Client: The target is thioredoxin peroxidase: MSHTAPDFKAQAVLDQEFVEVSLSKYRGKYVVLFFYPLDFTFVCPTEITAFSDRYKEFADMNTEVLGVSVDSQFSHLAWIQTDRKEGGLGDLAYPLVADLKKEISQAYGVLSPEGIALRGLYIIDKEGVIQASHASSPQ

The starting nanobody, numbered sequentially along its chain, is: DVQLVESGGGVVQPGGSLRLSCVASGYTFSFLIMGWYRQAPGKEREKVAHILLKDLASYADSAKGRFTISRDESKNTVYLQMNSLRPEDTAAYYCRASPLFSSDVYWGQGTLVTVSS

The two are predicted to dock like this:
């Protein structure tokens, strides 16, 4: 049984610019969609930068990457403008999506009682259907 | 950590076929990008093919049309079907696994493919 990934439209940061991103704009490509709790924490930077360092592998497979947290696009911008050795990300090859209203995290079932996203990973196919998922949740 | 065990290498005549297998363990298989690389004597290791899930594959130009990568989720196994083999395909073939959540890369021990008459 396959599940259609919840669509969304939100502000994001890509290439040092604010852009609007929707999941449905990626029809025709696979999407790796991942959730992380908060910008400027120790745990997530290595995973987030690994997706960027390996972005060519995804692009070679017609696959896009989107990262999501409840932080604003302004926090995302500041984080990518901070060097990795200072706790930042550096530039990323893919958008960071601002789920400021927490509606995306809620729709994917990864919003914690504390109001941040639990770590989650979804692989979404060219028709917008979730093909694989792994998420921390109270189930 | 990911462990990778290759098999299926051997000696084959030009125009022949071989199927390589690689069994992965130590990580959720669905979230591994699996691939095959090869290294001929005196050359750098080069990509042959990558695959994510059952049908999201990418091939080097030298492999297109002759090689097929596939995977069996129930066996945690990736395959490389090599058809119409040529002497220039002679190399050590390495299984590669790359978890989506990290920058780590894991390699198998390699399996030797020799194409000669």
């Amino acid at each position: 049984m396959s599940h259609t990934a919840p669509d969304f439209k939100a502000q994001a940061v890509l290439d040092q610019e604010f852009v609007e991103v929707s999941l449905s704009k990626y029809r025709g490509k696979y999407v790796v969609l991942f959730f992380y709790p908060l910008d400027f924490t120790f745990v997530c930077p290595t995973e987030i930068t690994a997706f960027s360092d390996r972005y060519k592998e995804f692009a070679d497979m017609n696959t896009e990457v989107l990262g999501v947290s409840v932080d604003s696009q302004f926090s995302h911008l500041a984080w990518i403008q901070t060097d990795r050795k200072e706790g930042g990300l550096g530039d990323l090859a893919y958008p960071l999506v601002a789920d400021l209203k927490k509606e995306i995290s809620q729709a994917y079932g990864v919003l914690s009682p504390e109001g941040i996203a639990l770590r989650g990973l979804y692989i979404i196919d060219k028709e917008g259907v979730i093909q694989a998922s792994h998420a921390s949740s109270p189930q | 950590d990911v462990q990778l065990v290759e098999s299926g290498g051997g000696v084959v005549q030009p125009g022949g076929s071989l199927r390589l297998s690689c069994v992965a363990s130590g990580y959720t298989f669905s979230f591994l990008i699996m691939g095959w690389y090869r290294q001929a004597p005196g050359k750098e290791r080069e990509k042959v093919a990558h695959i994510l899930l059952k049908d999201l594959a990418s091939y080097a130009d030298s492999a297109k049309g002759r090689f097929t990568i596939s995977r069996d989720e129930s066996k945690n196994t990736v395959y490389l079907q090599m058809n119409s083999l040529r002497p220039e395909d002679t190399a050590a073939y390495y299984c590669r696994a790359s978890p989506l959540f990290s920058s780590d890369v894991y390699w198998g021990q390699g399996t030797l493919v020799t194409v000669s008459s």

Consultant: Every structure and binding outcome we discuss is a model's prediction, not a measurement.

Client: The first trial pairs L56V in the nanobody's CDR2 loop with S98Q in CDR3. L56 packs against target Y30 and M61, and S98 hydrogen-bonds to target R54. Does the variant retain, exceed or fall short of the starting design's predicted binding?

Consultant: It falls short, and no reliable pose emerges. Either mutation could be responsible, so the starting design remains the parent, the best design so far.

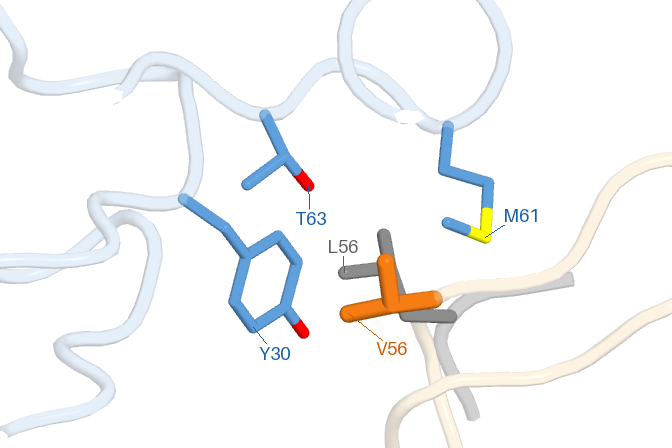
L56V is shown near target Y30, M61 and T63, with the old side chain gray, the new one orange and target residues blue. Only one of the repeated predictions is pictured each time, with dashes for its possible hydrogen bonds; only those that persist from model to model count as bonds in the text.

Client: In CDR1, I33 rests against target F58 and M61. Is I33R predicted to hold the target more firmly than the parent?

Consultant: No, less firmly, and the placement becomes uncertain. A long, charged arginine probably suits this hydrophobic patch poorly.

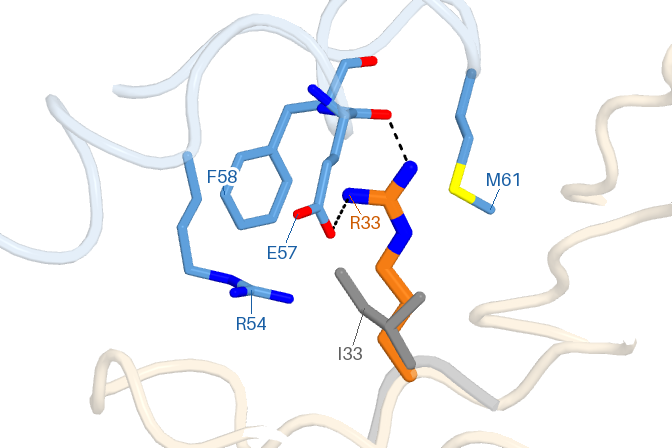
I33R is shown with target R54, E57, F58 and M61.

Client: The nanobody's D55 hydrogen-bonds to target Y30. Is predicted binding gained or reduced with D55M?

Consultant: Reduced, with no dependable pose. Methionine is a poor substitute for a carboxylate as a hydrogen-bond acceptor, which may explain the loss.

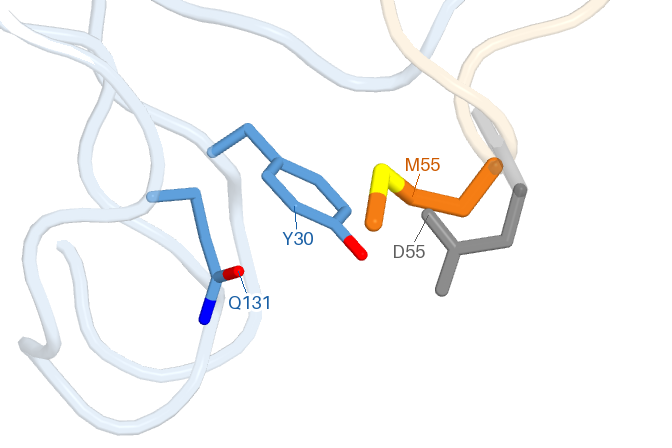
D55M is shown beside target Y30 and Q131.

Client: Now D55Y changes that same partner of target Y30, while L100N replaces a CDR3 leucine lying against target F58, L121 and I123. Tell me what they do to predicted affinity.

Consultant: They lower it, and the model cannot settle on a pose. Losing the carboxylate could hurt, as could putting a polar amide among hydrophobic residues, but this trial cannot separate the two.

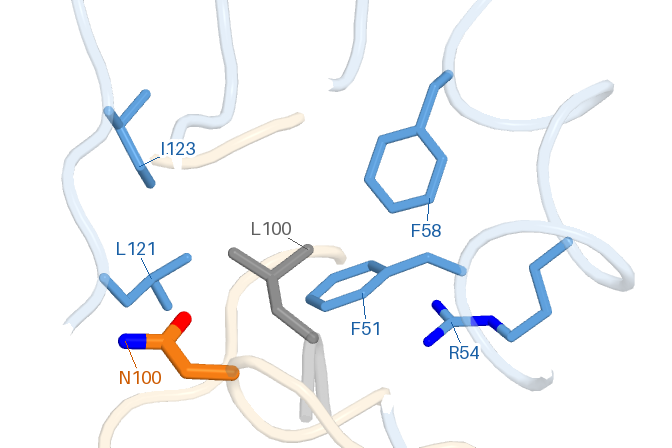
L100N, laid onto the parent's pose, is shown with target F51, R54, F58, L121 and I123.

Client: L56 contacts target Y30 and M61, and the backbone of the nanobody's P99 hydrogen-bonds to target R54. Classify predicted binding with L56T and P99F as increased, decreased or unchanged.

Consultant: Essentially unchanged, so the parent stays. T56 keeps Y30 but loses M61, F99 preserves the backbone bond, and the nanobody's F101 picks up target E47. A backbone bond can plausibly survive a side-chain swap, though the mutations might also offset each other.

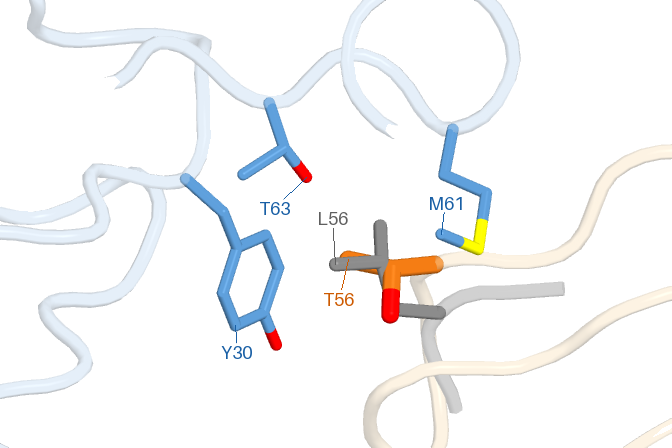
L56T is shown with target Y30, M61 and T63.

Client: F101, in CDR3, leans on target L121. Could F101R cost the nanobody some of its predicted grip?

Consultant: No, the grip tightens, and this becomes the parent. R101 still touches L121 and also reaches target E47. Its hydrocarbon stem probably stands in for the ring, while its positive tip suits the acidic neighbor.

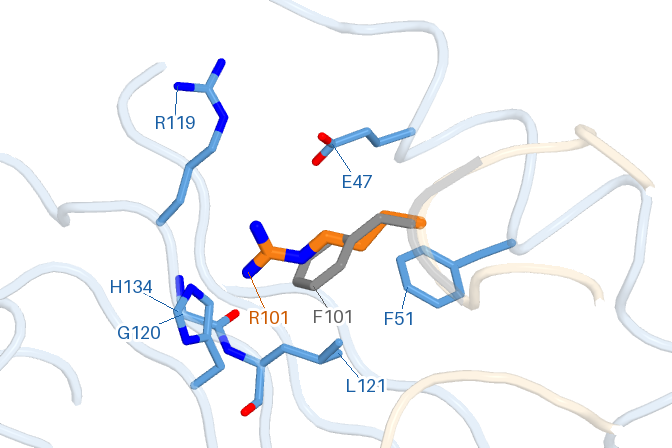
F101R is shown among target E47, F51, R119, G120, L121 and H134.

Client: Next come L100F and S102T. L100 packs against target F58, L121 and I123, and both nanobody residues hydrogen-bond to target R54 through their backbones. Does predicted binding match, exceed or fall short of the parent's?

Consultant: It falls far short, without a credible pose. Phenylalanine may crowd the hydrophobic patch, or branched threonine may distort the loop; neither is tested alone here.

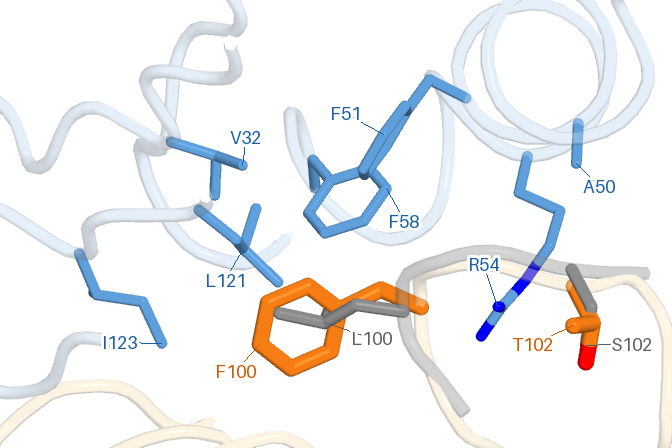
L100F and S102T are shown near target F51, R54, F58, L121 and I123.

Client: The nanobody's S58 sits against target D60. I'm curious whether S58N leaves the target more firmly bound in the prediction.

Consultant: No, about as firmly, and it is not kept. N58 stays against D60 and hydrogen-bonds to its backbone. The nanobody's H50 gains a bond to the backbone of target E57, but its I33 loses target M61, so the changes may cancel.

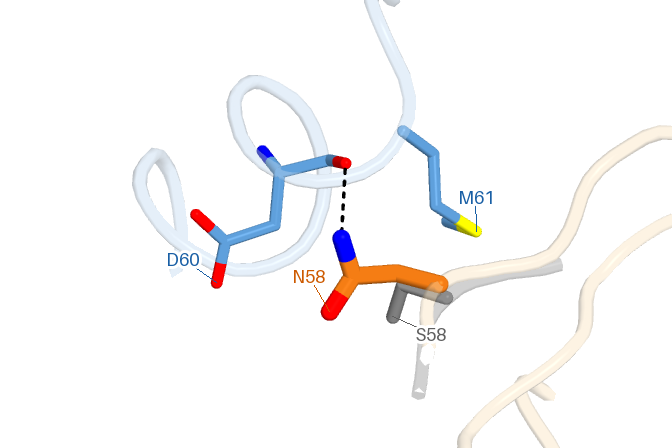
S58N is shown beside target D60 and M61.

Client: The nanobody's A57 only grazes target M61, and its S103 only grazes target A50 and R54. Is predicted binding gained or reduced with A57T and S103A?

Consultant: Gained, and both pass into the new parent. T57 brushes target D60 and M61, while A103 remains marginal. These contacts don't explain the gain, and neither mutation can be credited alone.

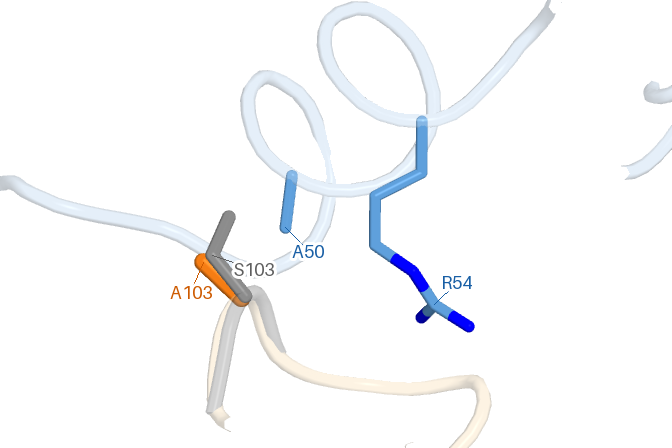
S103A is shown near target A50 and R54.

Client: F31, in CDR1, spreads across target L121, I123, A132, S133 and H134, while S98 hydrogen-bonds to target R54. What do F31E and S98R do to predicted affinity?

Consultant: They lower it sharply, leaving no trustworthy pose. Glutamate puts a charge on a largely hydrophobic strand surface, and the new arginine may repel target R54. Either could be enough.

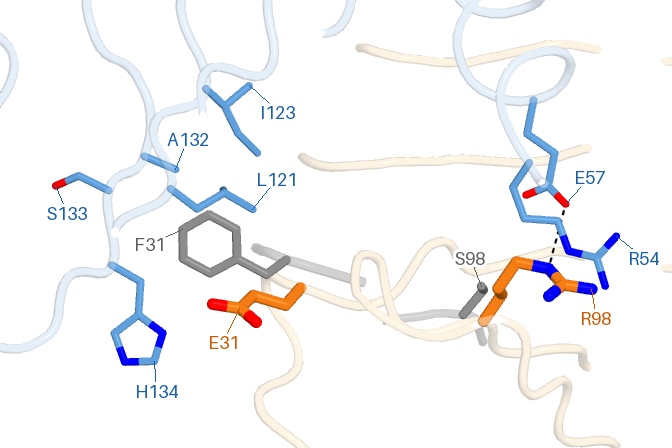
F31E and S98R are shown with target R54, E57, L121, I123, A132, S133 and H134.

Client: S98L alone also replaces that serine bonded to target R54. Would you class predicted binding as increased, decreased or unchanged?

Consultant: Increased, so S98L joins the parent. L98 packs against R54, probably along the arginine's hydrocarbon stem. The nanobody's L100 loses its backbone bond to R54, but its H50 gains a hydrogen bond to target E57, and its R101 now touches target F34 and bonds to the backbone of target F35. The serine's hydrogen bond appears dispensable.

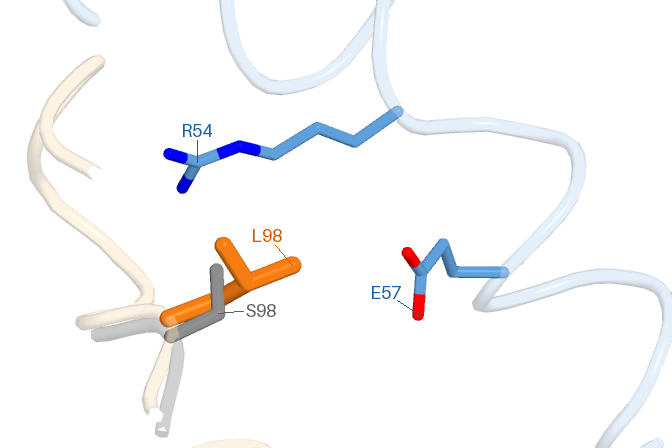
S98L is shown beside target R54 and E57.

Client: Back in CDR2, L56 still contacts target Y30 and M61. Could L56A loosen the predicted grip?

Consultant: No, it tightens, giving a new parent. A56 keeps only Y30, and the nanobody's I33 and L53 lose target M61 and Y30 respectively. However, its L52 gains target T63, its K54 hydrogen-bonds to target Q131, and its D55 forms a salt bridge with target K126. The smaller side chain may let the loop settle closer to these partners.

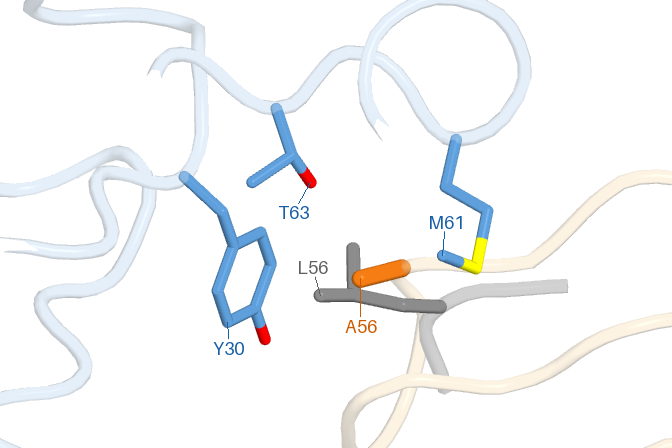
L56A is shown with target Y30, M61 and T63.

Client: The nanobody's L53 now rests on target Q131. Does L53G retain, exceed or fall short of the parent's predicted binding?

Consultant: It roughly retains it, and the parent stands. G53 just skims target Y30. The nanobody's L52 loses target T63 and I123, and its K54 loses target Q131, but its I33 regains target M61 and its D55 backbone bonds to Y30. The loop seems able to trade contacts without this leucine.

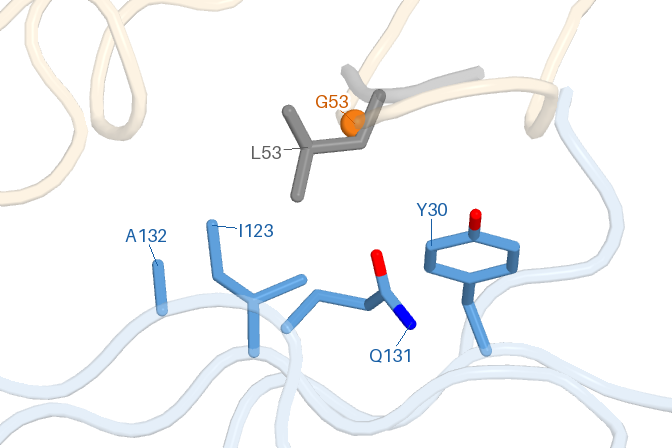
L53G is shown near target Y30, I123, Q131 and A132.

Client: In CDR3, L98 lies against target R54, and the A103 backbone now hydrogen-bonds to it. Do L98D and A103Q leave the target more firmly bound in the model?

Consultant: No, far less firmly. Neither new residue keeps a stable contact, and CDR2 loses links to target E57, T63 and Q131. Aspartate might seem a natural partner for R54, but target E57 is nearby and could repel it. The bulkier glutamine may equally be at fault.

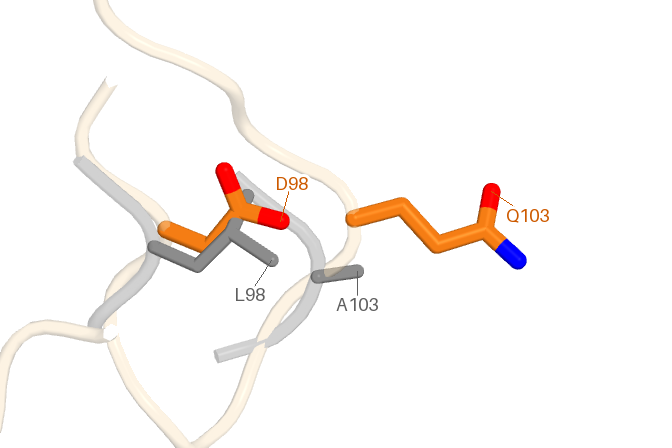
L98D and A103Q are shown with the parent laid onto the variant's pose.

Client: The nanobody's S102 also bonds to target R54 through its backbone. Is predicted binding gained or reduced with S102W?

Consultant: Reduced. W102 loses that bond and hardly reaches target E47. The nanobody's L32 gains target F51 and F58, and its I33 regains target M61, but its F31 lets go of target L121, I123 and A132. The large ring probably shifts how the nanobody sits.

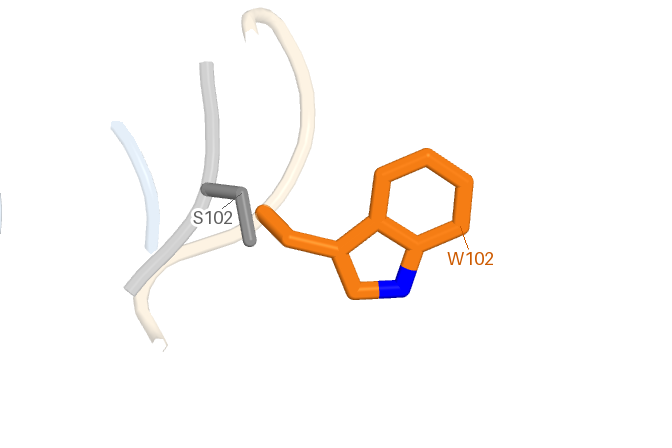
The S102W mutation is shown in close-up.

Client: In CDR1, F31 covers target L121, I123 and A132 through H134, and I33 touches target F58. Tell me what F31L and I33T do to predicted affinity.

Consultant: They lower it greatly, and the nanobody adopts a different pose. L31 has no lasting contact, while T33 hydrogen-bonds to target Q16 and Q81, away from the original site. Both mutations shrink hydrophobic side chains that likely anchor CDR1, though their shares are unknown.

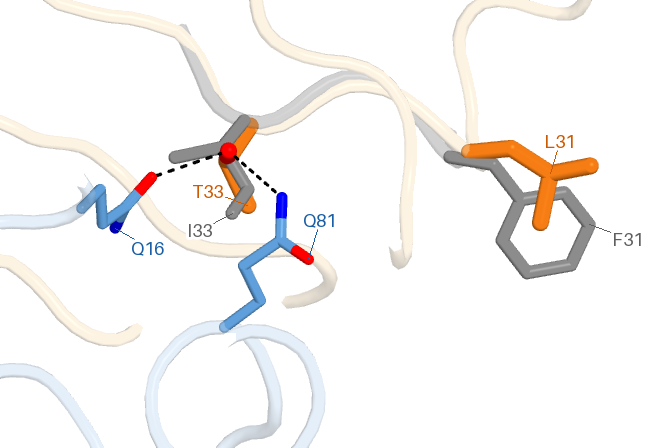
F31L and I33T are shown with target Q16 and Q81, with the parent laid onto the variant's pose.

Client: The nanobody's L52 nestles against target M61, T63 and I123, and its S58 touches target D60 and M61. Classify the predicted effect of L52Y with S58V on binding.

Consultant: Greatly decreased, with no convincing pose. Tyrosine may be too large for the leucine's space, or valine may suit the acidic edge poorly. The pairing leaves that open.

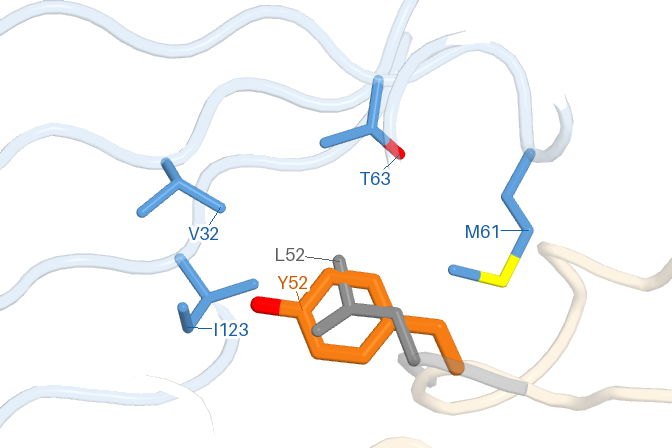
L52Y is shown among target V32, M61, T63 and I123.

Client: The nanobody's L100 packs against target F51, F58, L121 and I123. Could L100V cost some predicted grip?

Consultant: Yes, the grip loosens. V100 keeps only F58. The nanobody's I33 and L53 regain target M61 and Y30, but its K54 loses target Q131 and its R101 loses target R119. Valine is probably too short to span the patch.

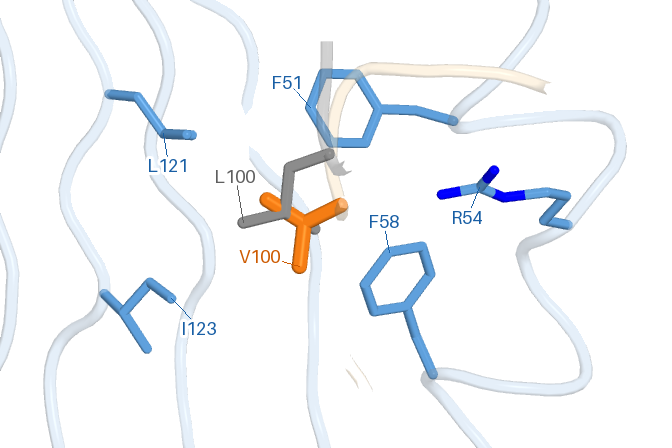
L100V is shown with target F51, R54, F58, L121 and I123.

Client: Which design is best overall?

Consultant: The one carrying L56A, A57T, S98L, F101R and S103A. It is predicted to bind far better than the start, with a confidently modelled interface: DVQLVESGGGVVQPGGSLRLSCVASGYTFSFLIMGWYRQAPGKEREKVAHILLKDATSYADSAKGRFTISRDESKNTVYLQMNSLRPEDTAAYYCRALPLRSADVYWGQGTLVTVSS

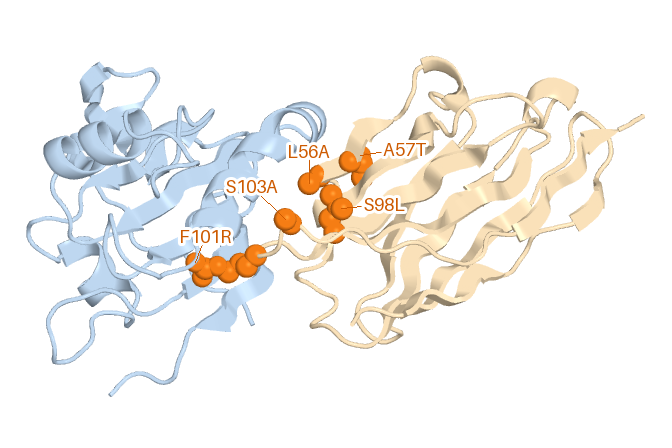
The final complex is shown with the target pale blue, the nanobody pale orange and side chains that differ from the start as orange spheres.

Client: What does this target want from a binder?

Consultant: The predictions favor hydrophobic cover for target F51, F58, M61, L121 and I123, supplied by the nanobody's F31, I33, L52 and L100. Leucine looks best at 100, while the case for F31 and L52 rests on their contacts and on paired mutations.

Around that core, they favor complementary charges: the nanobody's K47 with target D60, R96 with target E57, D55 with target K126 and Y30, and R101 with target E47. In the final model, R101 forms that salt bridge and bonds to the backbones of target F35 and G120, despite the like charge of target R119 nearby. Target R54 is best met by leucine at nanobody position 98 and by the CDR3 backbone at 99 and 102 through 104. A small alanine suits nanobody position 56, while 53 seems tolerant.

The predictions argue against adding charge over the hydrophobic core, shortening L100, giving up the carboxylate of D55 or placing a bulky ring at 102.